Side-chain substitutions in a minibinder against LolA

The starting design was a 70-residue minibinder with four helices, modelled against the outer membrane lipoprotein carrier protein LolA from Synechococcales. All structures and binding effects described here were predictions, and experiments might show something different.

Target sequence: MSRALRASLVSLLLGSALALPLSGRAVTQAPFDLSERLETALNQSEGNVAALKSLFTPEQFAGLEERYRLFSSRFPQLNWSVRPGTATSDGRSTMQISVSGRRQQDGLSYSFYANQRLAVTTDSGLITNQEILSDQSVMTTAKESLPISLLIPDSVLTGSRYDVDVVVDKPLGDALLAGGLIALTPEQVLGQESPDIQLQPLGGGGLFKSVQAPFQPGIQTWAALLVHPEGVVSVSKQVRVVDDKRQLQP

Starting binder sequence: MSEREKRLRAFIRAFLDFDIFNDAYPALFFNESILENLEEFLEKHKDEISAEDRENMAEILFKIIKDLLE

Backbone model:
């Protein structure tokens, strides 16, 4: 099931939660305890989905269960973090969601990190709609982190020029890195075909492109691969292409 | 659909499908084309990369592809 079919705009501002001594919560009008319940549910081990299922309508959950179980089986040491975020300009509640994980396989040590800002709509305490406002992920096989900065905007206007920069902040040694950077269409993301990414040397300390955004609104995903003698780094980052300046800062 | 393609799609789904989140994941890069592209890169730059480093880069990428296809 395509995630593109689930990208919908639904606006419902949930009422503010009153917390004893916490005055800052009135600013966001965050969902009740949704962030805490989702975090707890996501951190249940070994694909136990009962708590997670209780947070979604059956329709929303049907596609989620299989994906959550598969992801959890691949990264048995996952750690999820969910925090309430600032409401969107159209009044939707948001959550900042991140996940990290590790995997050992065949002499490789994988580390995974992903981070999203998600707009949500609830009805009767259940998540009924969601929209990804920002998203990035990184996977590495190096034991030490490769210090990389992703300088890629979350949103751009249709037809505008923008920079896509993947910067290696500190070399791991004197070795030449191979790198590739490519845009993915929504169709490619849905698994129609793996892209043919060409590799180039990182002589300037990163991967750098200046590009023109599509003239139609949509999602453009950037994917990067960096290969070093001591490990590989894979990156994805979503760019929302919008035709209204107000949507640039949702 | 070949068994390799089925496993790759299942792996991609597992990485893309924590469903509140992005469909995309860099695992989409890990195929035979990327390994061939790395080998072309390594040959083109062989005067700049030691034989040991070239072997390590190719081995690491191959192991990742093998793991992803399982």
């Amino acid at each position: 099931m395509s995630r593109a079919l689930r990208a919908s705009l639904v606006s419902l501002l949930l009422g503010s939660a009153l917390a004893l001594p916490l005055s800052g919560r009135a600013v966001t009008q965050a969902p009740f305890d949704l962030s805490e319940r989702l975090e707890t549910a996501l951190n249940q081990s070994e694909g136990n989905v009962a708590a997670l299922k209780s947070l979604f309508t059956p329709e929303q959950f049907a596609g989620l269960e299989e994906r959550y179980r598969l992801f959890s089986s691949r990264f048995p040491q996952l750690n999820w973090s969910v925090r309430p975020g600032t409401a969107t300009s159209d009044g939707r509640s948001t959550m900042q969601i991140s996940v990290s994980g590790r995997r050992q396989q065949d002499g490789l040590s994988y580390s995974f990190y992903a981070n999203q800002r998600l707009a949500v709509t609830t009805d009767s305490g259940l998540i009924t709609n969601q929209e990804i406002l920002s998203d990035q992920s990184v996977m590495t096989t190096a034991k030490e982190s490769l210090p990389i900065s992703l300088l890629i905007p979350d949103s751009v206007l249709t037809g505008s020029r923008y920079d896509v920069d993947v910067v290696v902040d500190k070399p791991l040694g004197d070795a030449l890195l191979a790198g590739g950077l490519i845009a993915l269409t929504p169709e490619q993301v849905l698994g129609q075909e793996s892209p043919d990414i060409q590799l180039q040397p990182l002589g300037g300390g990163g991967l750098f492109k200046s590009v023109q955004a599509p003239f139609q609104p949509g999602i453009q995903t950037w994917a990067a691969l960096l290969v070093h003698p001591e490990g590989v780094v894979s990156v994805s980052k979503q760019v929302r292409v919008v035709d209204d300046k107000r949507q640039l800062q949702p | 659909m070949s068994e390799r393609e089925k496993r790759l799609r299942a792996f991609i789904r597992a990485f893309l499908d924590f469903d509140i989140f992005n469909d995309a994941y860099p695992a989409l890069f890990f195929n035979e084309s990327i390994l061939e592209n790395l080998e072309e890169f390594l040959e083109k730059h062989k005067d700049e990369i030691s034989a040991e480093d070239r072997e390590n880069m190719a081995e690491i990428l191959f192991k990742i592809i093998k793991d992803l296809l399982e």

The loop after the binder's first helix placed Phe18, Ile20 and Phe21 in a hydrophobic pocket that included target Trp80 and Ile97. From the second helix onward, binder Phe29, Phe30, Ile34, Leu38 and Phe41 covered a nonpolar surface around target Ile197, Leu199 and Leu225. The fourth helix set Met57 against target Val227, His228 and Pro229, and formed salt bridges with target Arg103 and Asp106. This design was the first baseline, and a mutant replaced the baseline only by improving on it.

Adding Tyr25Ile to the binder was predicted to leave binding about the same. The tyrosine, in the second helix, had only grazed target Ser236, whereas isoleucine packed against target Phe112. The new hydrophobic contact brought no evident net benefit, and tyrosine was retained.

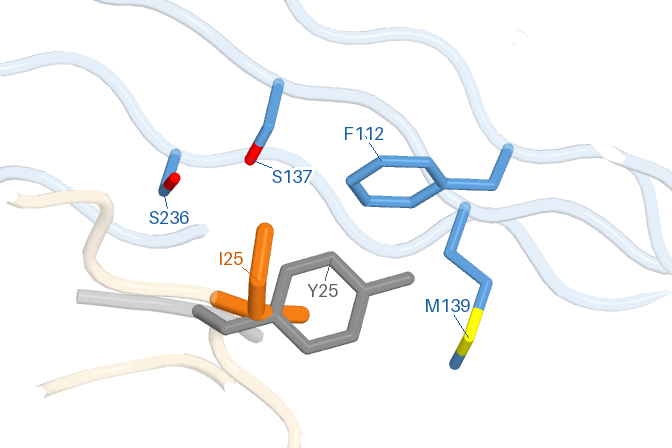
Tyr25Ile near target Phe112 and Ser236, with the old side chain gray, the new one orange and target residues blue. The close-ups each come from a single predicted structure, whose polar contacts are dashed; the text goes by what most predictions agree on, which may be fewer bonds.

Under Ile34Phe+Met57Phe, the modelled interface became far weaker. Binder Ile34 had rested on target Ile197 and Leu225, and binder Met57 on target Val227 through Pro229. The mutant could not be placed reliably. One or both sites may have lacked room for a rigid aromatic ring.

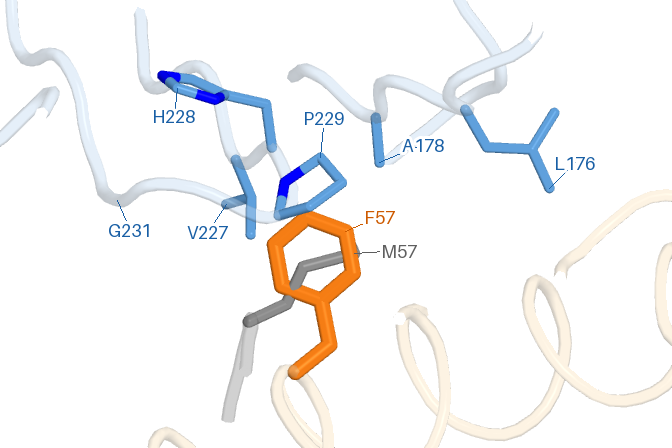
Met57Phe beside target Val227, His228 and Pro229.

For the Ile20Val+Phe41Tyr mutant, predicted affinity declined sharply. Valine shortened a side chain that had reached target Phe56, Ile97 and Leu118, while tyrosine added a hydroxyl to a ring lying against target Ala178 and Leu199 through Pro201. Lost packing or a buried polar group could have been costly, but no dependable pose emerged to distinguish them.

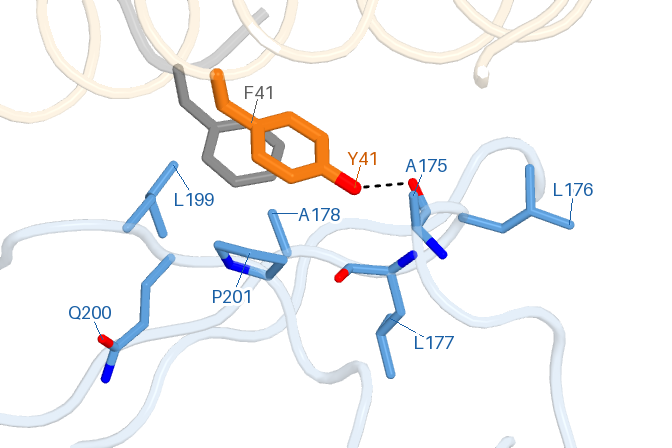
Phe41Tyr beside target Ala178, Leu199, Gln200 and Pro201.

The Ile20Leu+Leu28His mutant was computed to be essentially neutral. Leucine at binder position 20 found different hydrophobic partners, target Leu64 and Trp80, suggesting that the pocket accepted another shape of the same size. Binder residue 28 touched the target only lightly in either form. Neither substitution was kept.

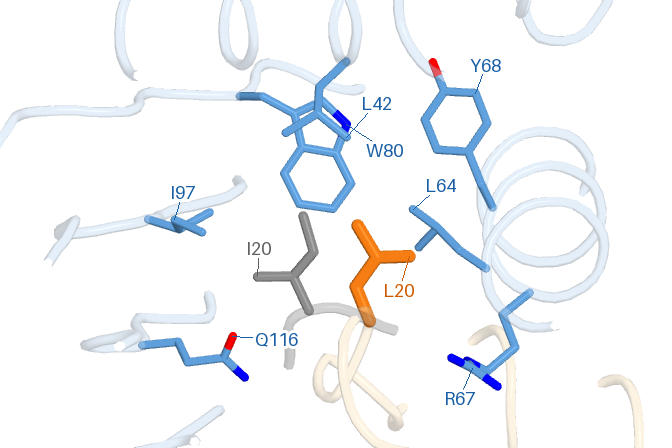
Ile20Leu among target Leu64, Trp80 and Ile97.

Predicted binding after Phe29Ile+Asp53Tyr was weaker. In the second helix, the smaller isoleucine kept target Ile197 but exchanged target Pro195 and Ala223 for Leu225. In the fourth, tyrosine retained the aspartate's contact with target Pro229 and added a hydrogen bond to the backbone of target Leu176. The new contacts apparently did not compensate for removing the original ring or charge.

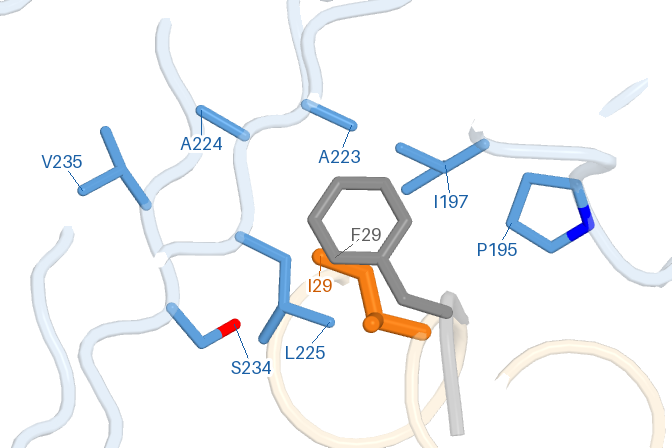
Phe29Ile near target Pro195, Ile197, Ala223 and Leu225.

In the Pro26Glu mutant, the modelled interaction was strengthened. Proline, in the second helix, had lain against target Ser234; glutamate instead formed a salt bridge with target Arg74. The binder shifted, bringing its Ile12 and Phe15 onto target Leu190 and drawing its Phe29 away from target Pro195 and Ala223. The charge pair plausibly favored this arrangement, although removing proline's backbone constraint may also have helped. This mutant became the baseline.

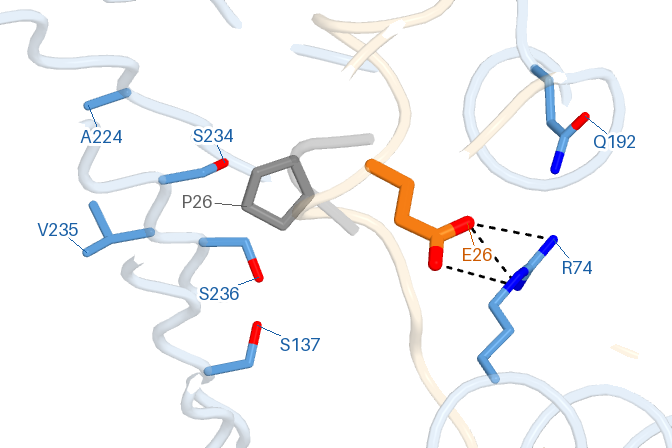
Pro26Glu with target Arg74 and Ser234.

Adding Phe21Met+Met57Asp to the new baseline was predicted to make binding much weaker. Binder Phe21 had been enclosed by target Leu42, Leu64, Arg67, Tyr68, Phe71 and Trp80, and methionine removed its ring. Aspartate put a short, charged group where binder Met57 had covered target Val227 through Pro229. Either change could have disrupted hydrophobic packing, but the mutant's placement was too uncertain to tell.

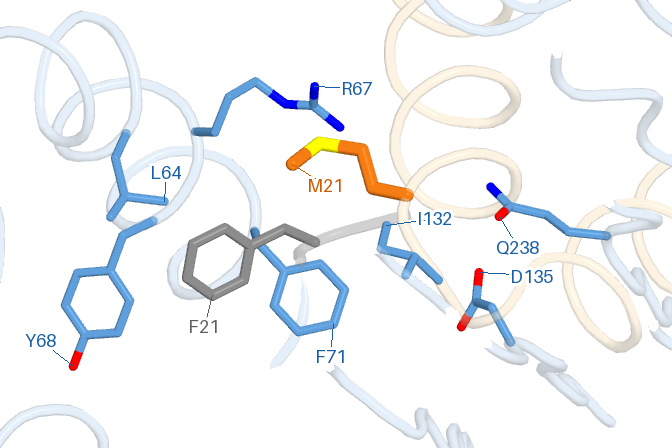
Phe21Met, with the mutant laid onto the earlier pose, near target Leu64, Arg67, Tyr68 and Phe71.

Under Leu16Gly+Asn22Asp, the computed interface became stronger. Both substitutions lay in the pocket-binding loop. Glycine gave up leucine's packing against target Pro186 and Leu190, while aspartate replaced a hydrogen bond to target Asp135 with a close approach of like charges. These local changes did not explain the gain. Binder Ile20 did acquire a contact with target Leu42, so the loop may have settled more favorably. Both substitutions entered the baseline.

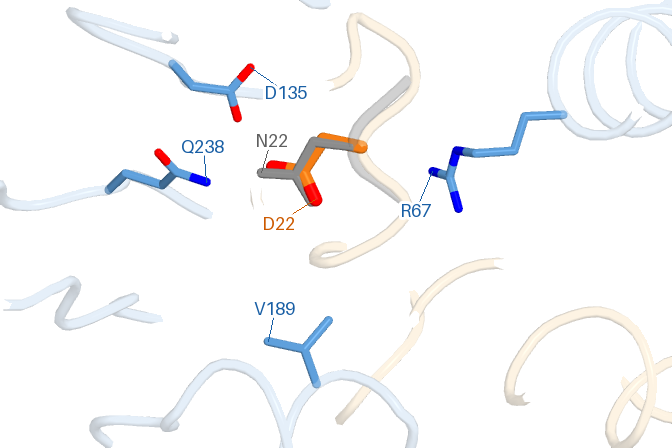
Asn22Asp near target Arg67, Asp135 and Gln238.

For the Arg4Lys+Ile49Glu mutant, expected affinity fell steeply. Binder Arg4 had made no persistent target contact, whereas binder Ile49, between the third and fourth helices, had packed against target Leu176. Placing a charge at that nonpolar contact seemed the likelier cause, though the substitutions were not separated and no reliable complex was obtained.

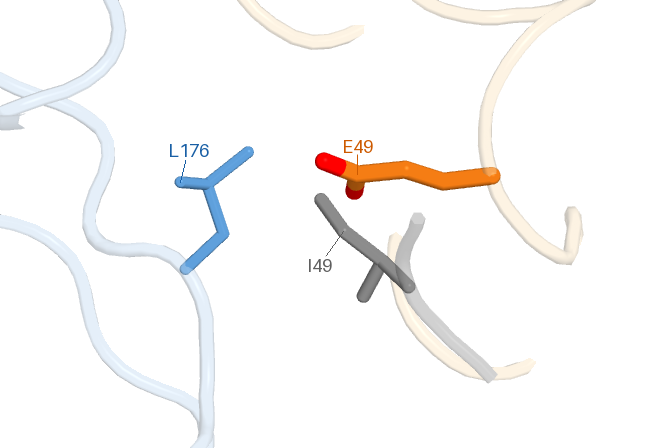
Ile49Glu, with the mutant laid onto the earlier pose, beside target Leu176.

The Asp22Asn+Glu26Pro mutant was predicted to be detrimental. With both starting residues restored, the binder shifted. Its Asn22 only brushed target Asp135, and its Pro26 returned to target Ser234 at the expense of the salt bridge to target Arg74. The loss agreed with the earlier benefit of glutamate alone.

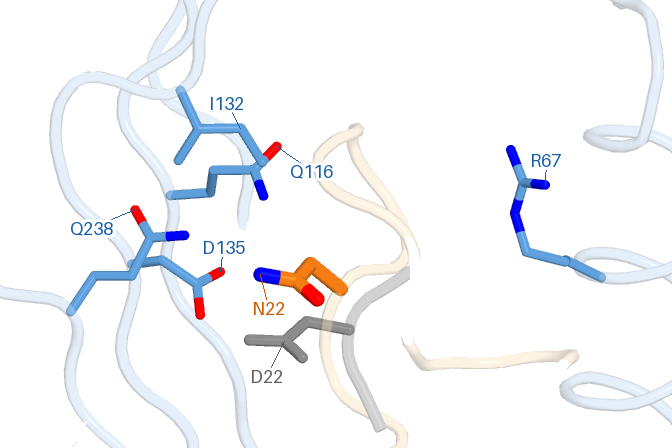
Asp22Asn near target Gln116, Ile132, Asp135 and Gln238.

Modelled binding after Asp53Leu+Lys63Arg was far weaker. These fourth-helix positions largely kept their partners: leucine still met target Pro229, and arginine stayed on target Leu108 while hydrogen bonding to the backbone of target Asp106. Binder Glu48 lost its contact with target Leu176, but such modest changes did not account for so large a decline.

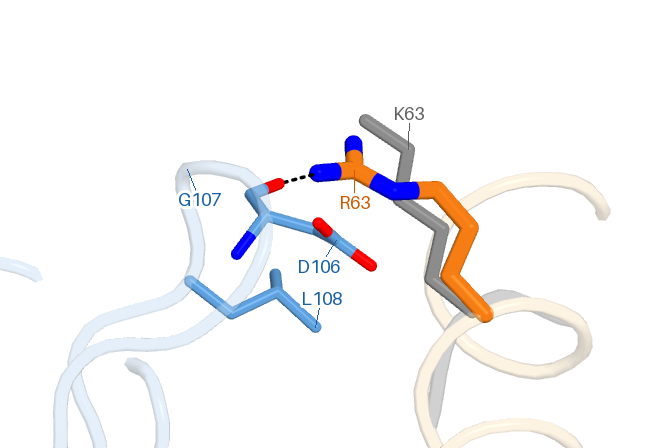
Lys63Arg beside target Asp106, Gly107 and Leu108.

In the Ile20Phe+Glu48Tyr mutant, the predicted interaction was weakened. Phenylalanine kept target Leu42 and traded target Leu118 for Trp80, while tyrosine in the third helix scarcely reached the glutamate's former partner, target Leu176. The binder moved, and its Phe21 lost target Leu42. A larger residue at position 20 may have crowded its neighbor in the pocket.

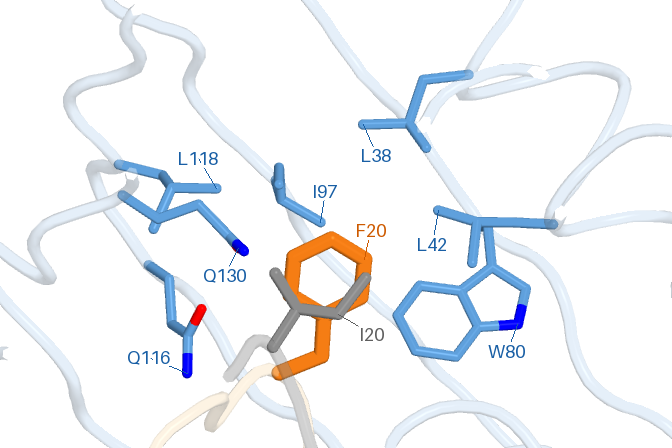
Ile20Phe among target Leu42, Trp80 and Leu118.

Adding Phe18Leu+Phe21Glu was expected to make binding weaker. In the baseline, binder Phe18 had lain against target Gln130 and Glu131, and binder Phe21 had filled the hydrophobic pocket. Neither replacement held a steady contact, and the repositioned binder lost the salt bridge from its Asp19 to target Arg67. The cost of burying a carboxylate probably helped displace the loop.

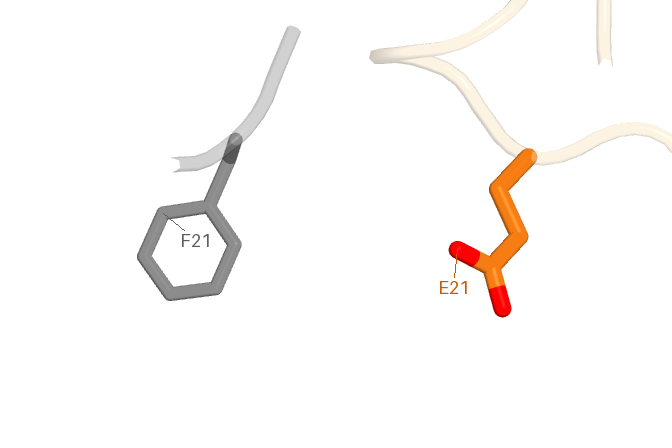
Phe21Glu, with the old binder laid onto the new pose and no target residue near enough to draw.

For the Phe18Pro+Ala27Gly mutant, computed affinity declined. Binder residue 18 moved from target Gln130 and Glu131 to Leu190, and glycine lost alanine's faint contacts with target Leu184 and Ser194. In the shifted pose, binder Asp19 and Ile20 parted from target Arg67 and Leu42, respectively. Proline restricts a loop and glycine loosens a helix, so either could have disturbed the backbone.

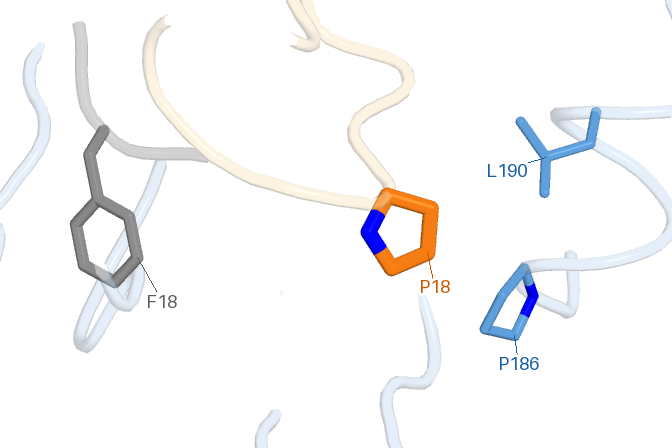
Phe18Pro, with the old binder laid onto the new pose, near target Pro186 and Leu190.

The Asp22Tyr mutant was computed to be detrimental. Tyrosine packed against target Val189 instead of Asp135, and as the pose changed, binder Ile20 lost target Leu118 and binder Phe21 lost target Leu42. Removing an apparent charge repulsion was therefore not enough, perhaps because the bulky ring drew its neighbors out of position.

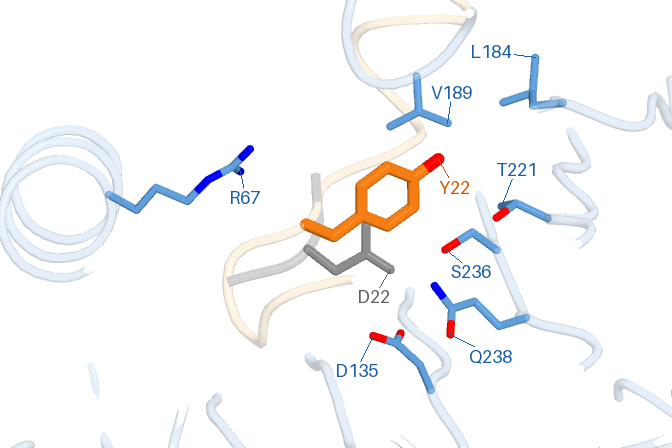
Asp22Tyr with target Asp135 and Val189.

Predicted binding after Asp19Ser was weaker. Aspartate had formed a salt bridge with target Arg67, whereas serine made only glancing contacts around target Gln116 and Asp135. The binder shifted, and its Ile20 and Phe21 both lost target Leu42. This single substitution suggested that the charge pair helped hold the hydrophobic loop residues in their pocket.

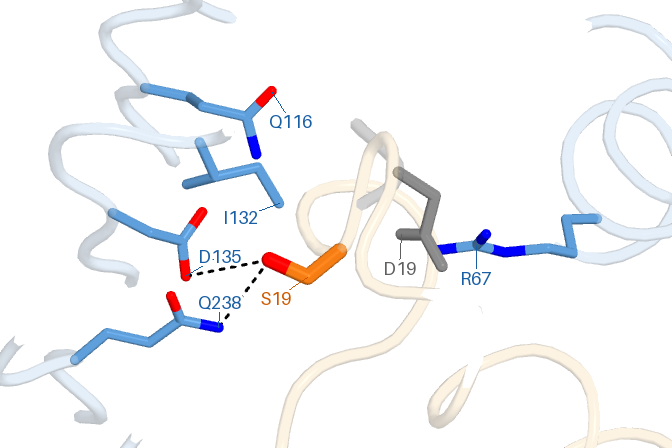
Asp19Ser, with the old binder laid onto the new pose, near target Arg67, Gln116 and Asp135.

In the Asp22Thr+Leu28Ser mutant, the modelled interaction was weakened. Threonine replaced the like-charge approach to target Asp135 with a hydrogen bond. Binder Leu28, however, had by now settled against target Ile182, Ile197 and Ala223 through Leu225, and serine exchanged this packing for a backbone hydrogen bond to target Ser194 in an altered pose. Position 28 had tolerated histidine while peripheral, but may have needed a nonpolar side chain once packed.

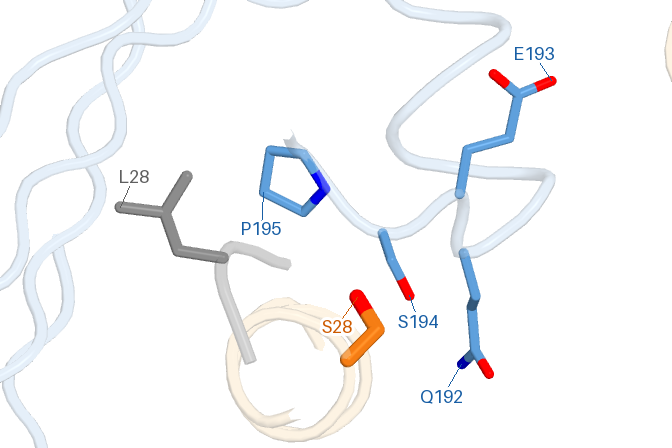
Leu28Ser, with the old binder laid onto the new pose, near target Ser194 and Pro195.

Adding Tyr25Trp+Ser33Lys was predicted to make binding tighter. Tryptophan preserved the baseline tyrosine's packing against target Phe112 and Met139 and its backbone hydrogen bond to target Ser234, and also reached target Phe75. In the third helix, lysine packed against target Asp196, which serine had hardly touched. The broader ring and the complementary charge were both plausible contributors, although no salt bridge to target Asp196 was seen. Both substitutions were kept.

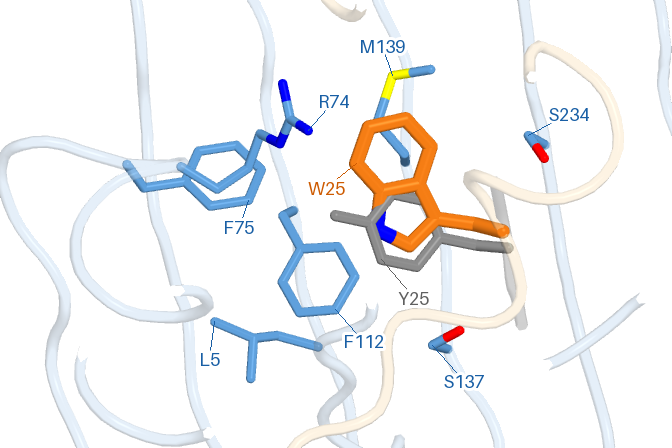
Tyr25Trp among target Phe75, Phe112, Met139 and Ser234.

The best design thus carried Leu16Gly+Asn22Asp+Tyr25Trp+Pro26Glu+Ser33Lys. Its predicted binding was far better than that of the starting design, and its interface was modelled with confidence.

Final binder sequence: MSEREKRLRAFIRAFGDFDIFDDAWEALFFNEKILENLEEFLEKHKDEISAEDRENMAEILFKIIKDLLE

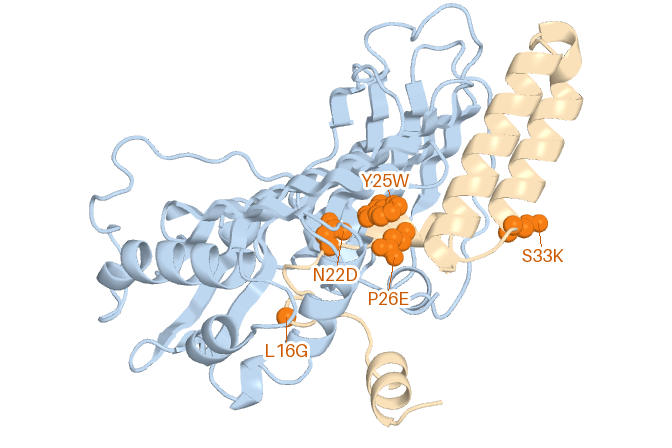
The final complex, with the target pale blue, the binder pale orange and the substituted side chains as orange spheres.

The predictions favored a binder that filled the pocket around target Leu42 and Trp80 with an aliphatic residue of isoleucine's size at position 20 and phenylalanine at 21. Acidic side chains at binder positions 19 and 26 paired with target Arg67 and Arg74, and these preferences had the clearest support, since each was tested alone. Tryptophan at 25, lysine at 33, glycine at 16 and aspartate at 22 were favored only as members of pairs.

Elsewhere, the favored binder kept nonpolar Leu28, Phe29, Ile34, Phe41, Ile49 and Met57 along the surface formed by target Leu176, Ile197, Leu225 and Pro229. Mostly on the evidence of paired substitutions, the predictions argued against charges at binder positions 21, 49 and 57, added bulk at 20, 22, 34, 41 and 57, and replacement of binder Phe18 or Asp53. A new local contact generally did not pay when it came with a loss of packing in the pocket.